The target is the response regulator SirA from an unclassified Bermanella.

Target sequence: MVSQSFDIQLNVINLRCPMPLLKTKQALSSMTAGQVIKVLCTDAGSWRDIPAFIDLTSHTLLSSEQRDEQYVFLIKKGD

Starting nanobody, numbered sequentially along its chain: QVQLVESGGGLVQAGGSLRLSCAASGYTSSIYWMGWFRQAPGKEREGVAAMNIGSGITLYADSVKGRFTISRDKGKNTVYLQMDSLKPEDTATYYCAAITYDSPDPRYHHWGQGTQVTVSS

Backbone model:
Amino acid sequence: MVSQSFDIQLNVINLRCPMPLLKTKQALSSMTAGQVIKVLCTDAGSWRDIPAFIDLTSHTLLSSEQRDEQYVFLIKKGD
Amino acid sequence: QVQLVESGGGLVQAGGSLRLSCAASGYTSSIYWMGWFRQAPGKEREGVAAMNIGSGITLYADSVKGRFTISRDKGKNTVYLQMDSLKPEDTATYYCAAITYDSPDPRYHHWGQGTQVTVSS
């Protein structure tokens, strides 16, 4: 497992679809290009919602991981 | 198991409009997101618009926001892209794509063959 650093952590644990997606979108809109956000969520829908969103943007999905009861994403803000 | 067929592309003058259609067939009950992507010659493919089929949530690339609208026809498993105020920069091959519940890959992995949109000045 690769050690990973981030600038911002977004905790959306226990929020249900669509809130993890919407909060991730909101957080990215306020970031500076090149910054990395770590997103923690538990909603199973987010496993597909967040990549679906990132694929429409210049942001980069650096990693996605399922473990135990959590989904963890690292996303780099694009231009 | 899911097939996507685009239609509605063509040649249009700048400022004009086109409506693209994407008809889904096969195991369509598995579809979770449907989206539109485009690729111009010499450029990387980019996302344009997407819709979550269950919730109806829509997402748009910044470059098309306010000009393009994604919608669906519930009875036909068909998703549309209404493209208004078209610019020469919108010239590209437009692809329909889908995310399904039954794939281990969470990204778009079902793709149509594409439809050409050309916007002349």

Every structure and every change in binding described here was computed, not measured.

## Variant 1: P106D

With P106D in CDR3, computed binding went down. The binder's Pro106 had rested against the target's Trp47, Arg48 and Pro51, and with aspartate there the complex could not be modelled reliably. A charged side chain may be a poor substitute for a rigid, nonpolar ring on this patch.

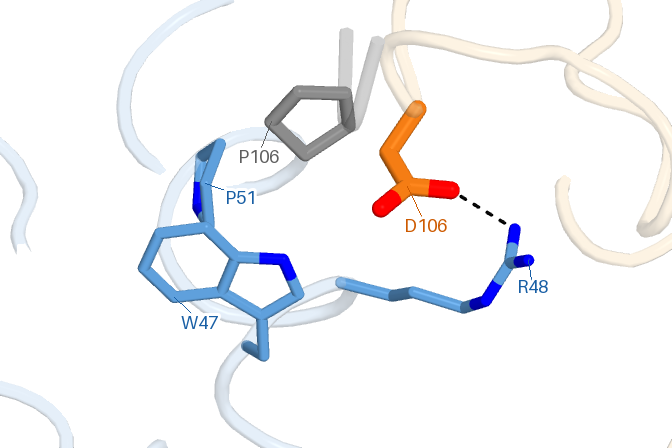
P106D beside the target's Trp47, Arg48 and Pro51, with the old side chain in gray, the new one in orange and target residues in blue. Here and below, any dashes link polar atoms that lie close in one sampled model; the description keeps to bonds found in a majority of the models.

## Variant 2: I57W

The CDR2 substitution I57W was predicted to improve binding and became the running best. Isoleucine had touched only the target's Pro18, whereas tryptophan also reached Cys17 and Leu21, suggesting that its broad ring covered more hydrophobic surface. Elsewhere, the binder's Gly47 gained a backbone hydrogen bond to target Asp55, while its Asp105 lost one to target Arg48.

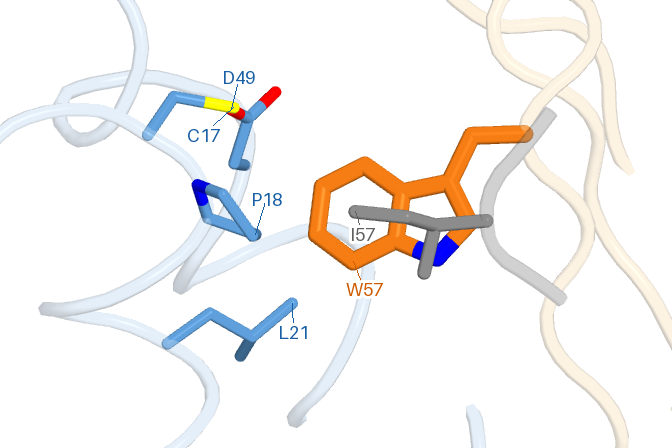
I57W with the target's Cys17, Pro18, Leu21 and Asp49.

## Variant 3: Y108E

Y108E in CDR3 left predicted binding about the same and was not kept. Tyrosine had leaned on the target's Asp55, while glutamate found no lasting partner. A new hydrogen bond from the binder's His109 to that aspartate may have offset the loss.

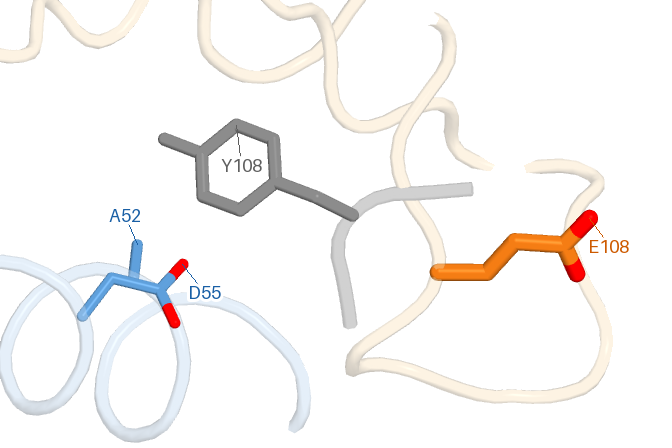
Y108E near the target's Ala52 and Asp55.

## Variant 4: L59V

L59V in CDR2 came out behind in the prediction. Valine still touched the target's Phe53 and Leu56, but the binder's Gly47 lost its hydrogen bond to target Asp55, and its Trp57 lost contact with target Cys17. The shorter side chain may have altered how the surrounding surfaces met.

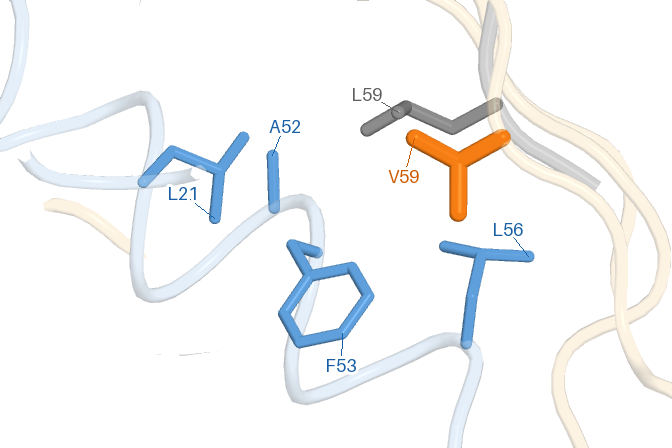
L59V among the target's Leu21, Ala52, Phe53 and Leu56.

## Variant 5: Y32T

Predicted binding was weaker with Y32T in CDR1. Tyrosine had lain against the target's Arg48 and Asp49 and hydrogen-bonded to the latter; threonine only grazed Arg48. Other contacts rearranged, including a new hydrogen bond from the binder's Asn52 to Asp49, but apparently could not make up for the ring.

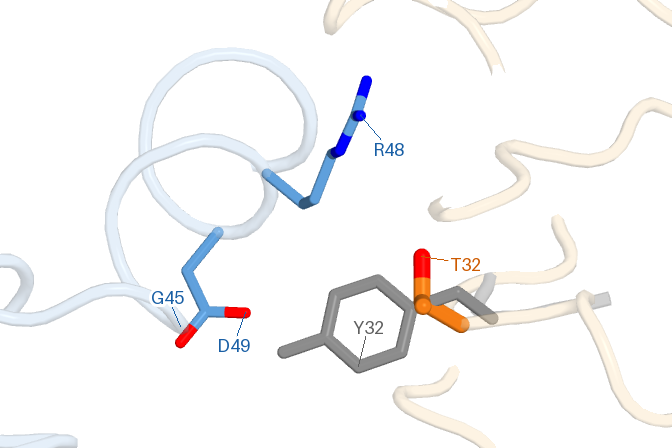
Y32T with the target's Gly45, Arg48 and Asp49.

## Variant 6: Y101G

In CDR3, Y101G was predicted to impair binding. Tyrosine had only brushed the target's Arg48, and glycine formed a backbone hydrogen bond to it. However, the binder's Tyr32 lost both its packing and its hydrogen bond with target Asp49. Glycine's flexibility may have unsettled the neighboring loops.

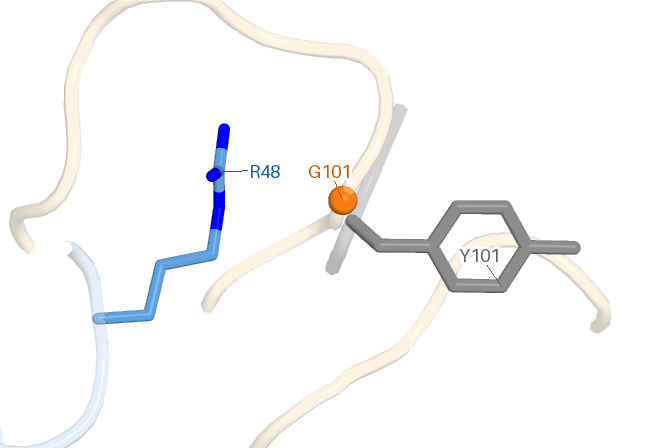
Y101G beside the target's Arg48.

## Variant 7: P106Y

P106Y in CDR3 sent computed binding sharply down. Proline's fit against the target's Trp47, Arg48 and Pro51 gave way to a complex with no dependable arrangement. An aromatic ring apparently could not stand in for proline's compact shape or its restraint on the backbone.

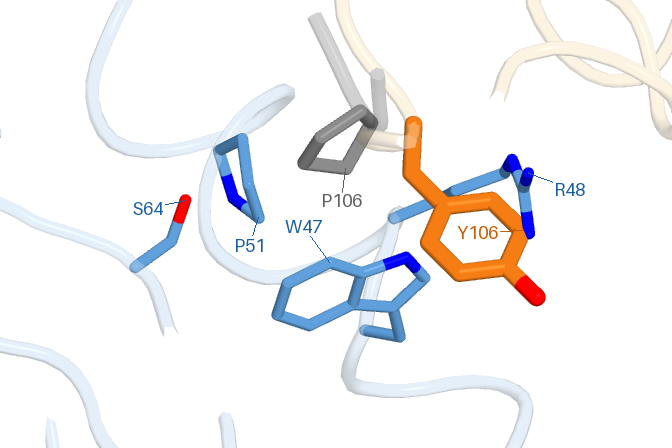
P106Y laid onto the earlier design's pose, with the target's Trp47, Arg48, Pro51 and Ser64.

## Variant 8: W33Y

The CDR1 variant W33Y fell behind the running best in the prediction. Like tryptophan, tyrosine hydrogen-bonded to the target's Asp49 and sat against Asp49 and Ala52. The losses were nearby: binder Tyr32 no longer packed against target Asp49, nor binder Trp57 against target Cys17. The larger ring may help position these neighbors.

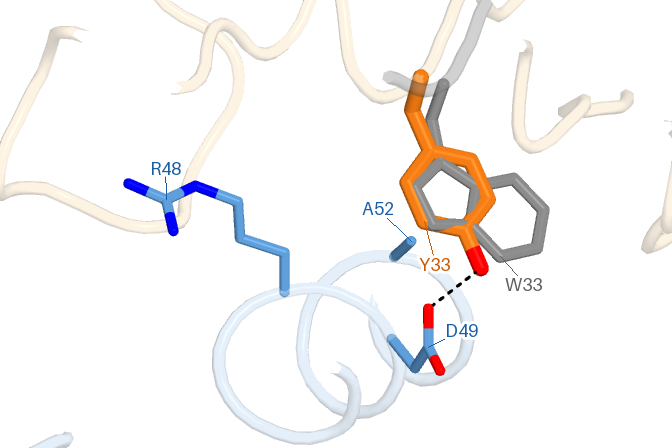
W33Y with the target's Arg48, Asp49 and Ala52.

## Variant 9: A50S

Computed binding went up with A50S in CDR2, which joined I57W in the running best. Alanine had rested on the target's Leu56, while serine scarcely reached it, and the binder's Tyr108 lost contact with target Asp55. These changes do not explain the gain.

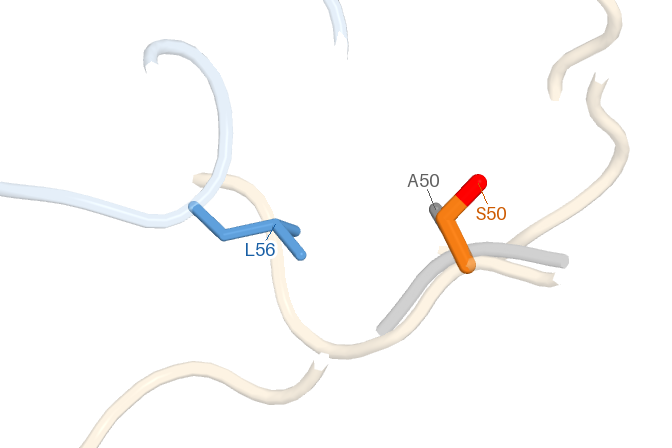
A50S beside the target's Leu56.

## Variant 10: L59E

The modelled interface deteriorated with L59E in CDR2. Glutamate kept leucine's contacts with the target's Phe53 and Leu56 and added a salt bridge to its Lys25, while the binder's Arg107 lost touch with target Leu61. Placing a charge against hydrophobic residues probably cost more than the bridge returned.

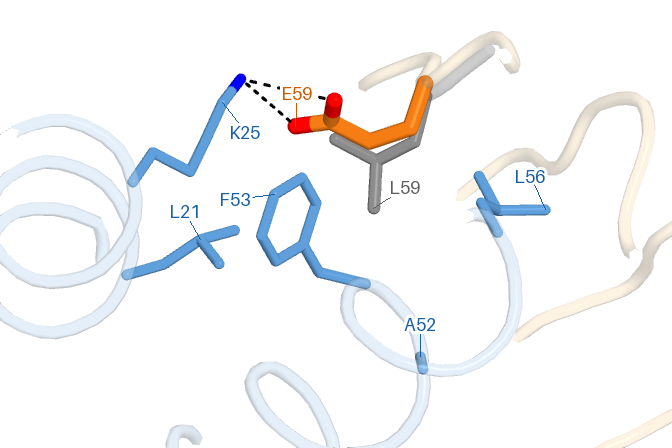
L59E among the target's Leu21, Lys25, Ala52, Phe53 and Leu56.

## Variant 11: D105A

With D105A in CDR3, predicted binding was far weaker. Aspartate had made only glancing contact with the target's Arg48, yet the alanine variant could not be placed with confidence. Direct contacts do not account for this; the aspartate may help hold the loop in shape.

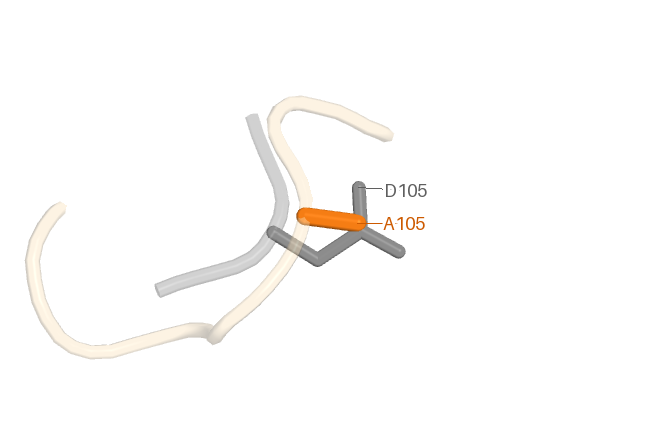
D105A, with no target residue close enough to be drawn.

## Variant 12: L59W

L59W in CDR2 came out far behind in the prediction. Leucine had fitted against the target's Phe53 and Leu56, but tryptophan yielded no trustworthy model of the complex. The site may lack room for so large a ring, however hydrophobic.

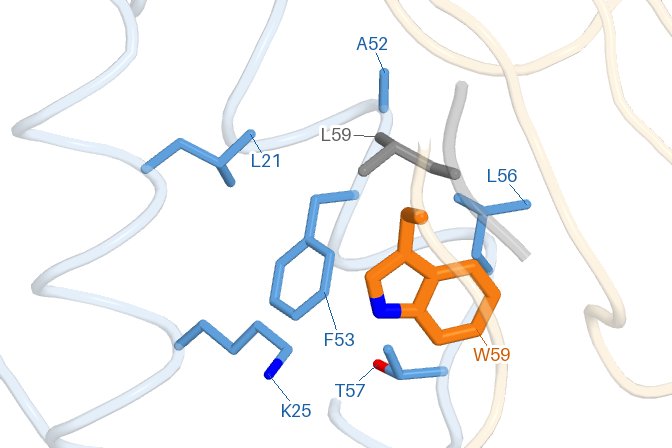
L59W with the target's Leu21, Lys25, Ala52, Phe53, Leu56 and Thr57.

## Variant 13: L59R

At the same position, L59R lowered computed binding. Arginine retained the contacts with the target's Phe53 and Leu56 but brought a positive charge near its Lys25, and the binder's Trp33 stopped packing against target Asp49. Repulsion may have contributed, although the setbacks with both charges suggest a preference for a nonpolar residue.

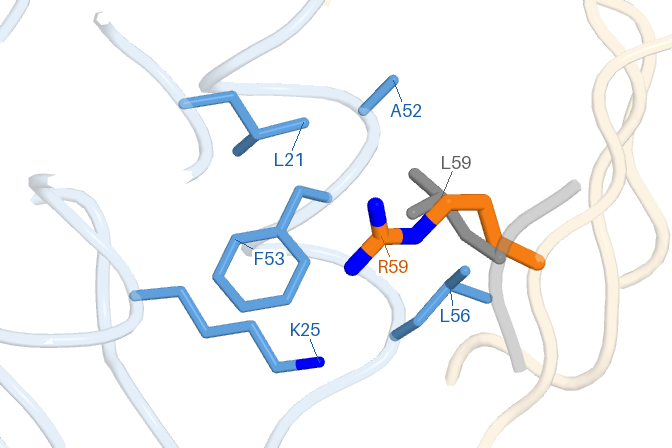
L59R among the target's Leu21, Lys25, Ala52, Phe53 and Leu56.

## Variant 14: P106A

The CDR3 substitution P106A was predicted to impair binding severely. Proline had touched the target's Trp47 and Arg48 in the running best, whereas alanine left the binding geometry uncertain. With small, acidic and aromatic replacements all behind, proline's ring and its hold on the backbone seemed to be what mattered.

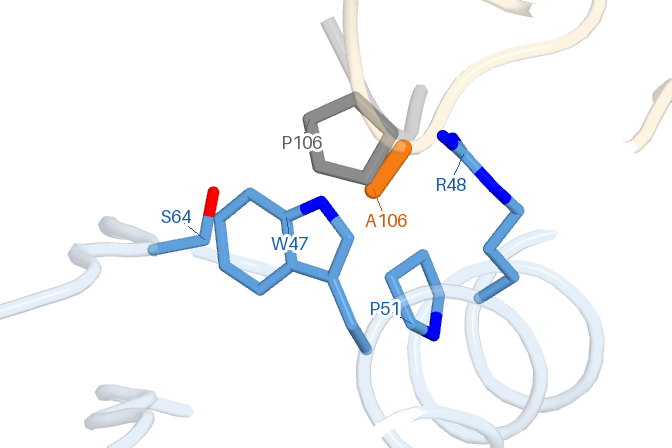
P106A near the target's Trp47, Arg48, Pro51 and Ser64.

## Variant 15: Y101T

The modelled interface improved with Y101T in CDR3, making this variant the running best. Tyrosine's backbone had by now been hydrogen-bonded to the target's Arg48, which threonine hardly touched. The binder's Tyr32 also lost a hydrogen bond to target Gly45 and its packing against target Asp49. In exchange, the backbone of binder Pro104 gained a hydrogen bond to target Trp47. Branched threonine may favor a useful loop shape that flexible glycine did not.

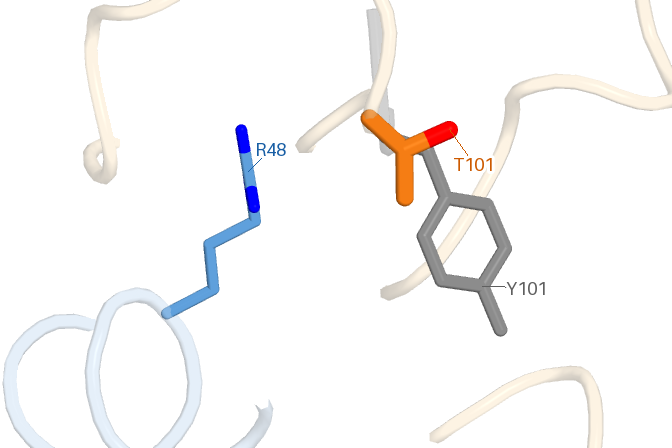
Y101T beside the target's Arg48.

## Variant 16: N52R

Computed binding was essentially unchanged by N52R in CDR2, so the running best stood. Asparagine had skimmed the target's Asp49, while arginine lay against it and formed a salt bridge. The cost of ordering a long side chain and stripping away its water may have cancelled the benefit.

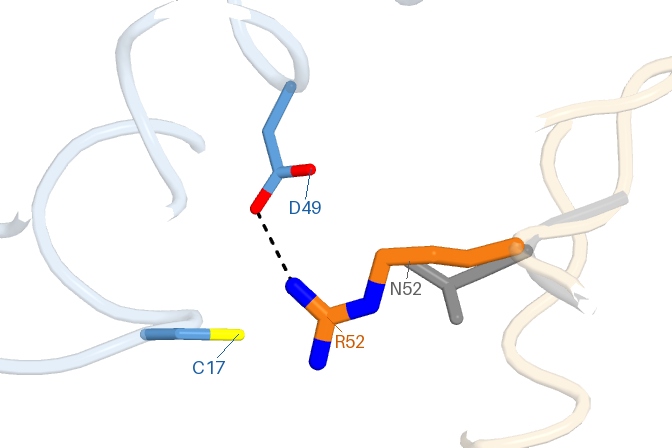
N52R with the target's Cys17 and Asp49.

## Variant 17: S103R

S103R in CDR3 came out about level in the prediction and was not carried forward. Serine and arginine both hydrogen-bonded to the target's Arg48 through the backbone, which may be why the side chain mattered little. A salt bridge gained between binder Arg107 and target Asp55 brought no evident advantage.

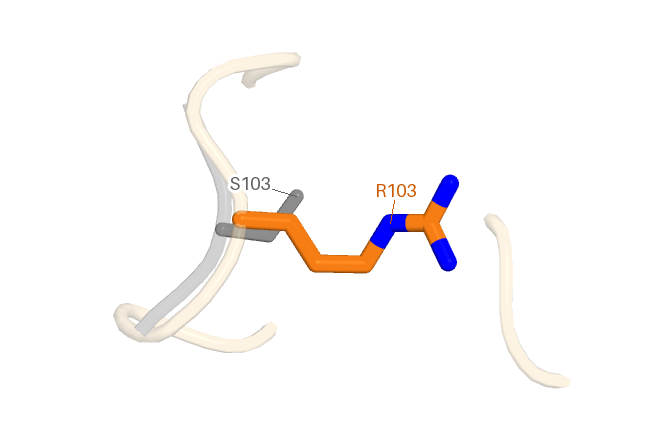
S103R, with no target residue near enough to be shown.

## The final design

The overall best design carried I57W, A50S and Y101T. Its predicted binding was far stronger than that of the starting nanobody, with moderate confidence in the modelled interface.

Final sequence: QVQLVESGGGLVQAGGSLRLSCAASGYTSSIYWMGWFRQAPGKEREGVASMNIGSGWTLYADSVKGRFTISRDKGKNTVYLQMDSLKPEDTATYYCAAITTDSPDPRYHHWGQGTQVTVSS

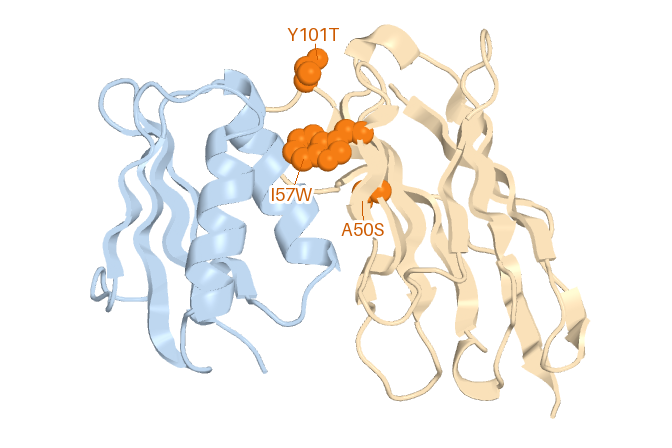
The whole final complex, with the target in pale blue, the binder in pale orange and the side chains changed from the start as orange spheres.

## What this target wants from a binder

The predictions favored a binder that covers the target's helical stretch from Trp47 to Leu56. In CDR1, that meant aromatic residues able to donate hydrogen bonds, with Tyr32 and Trp33 both engaging target Asp49. In CDR2, it meant a broad tryptophan at 57 against target Pro18 and Leu21, and a medium-sized, nonpolar leucine at 59 against target Phe53 and Leu56. Serine was preferred to alanine at binder position 50, for unclear reasons.

In CDR3, shape appeared to count most. The binder's Thr100, Ser103 and Pro104 made backbone hydrogen bonds to target Arg48 or Trp47, while its Ile99, Pro106 and Tyr108 supplied packing. The predictions favored threonine at 101, aspartate at 105 and proline at 106.

They argued against smaller residues at binder positions 32 and 33, glycine at 101, and a shorter, bulkier or charged residue at 59. Added salt bridges gave no predicted gain in any variant that formed one.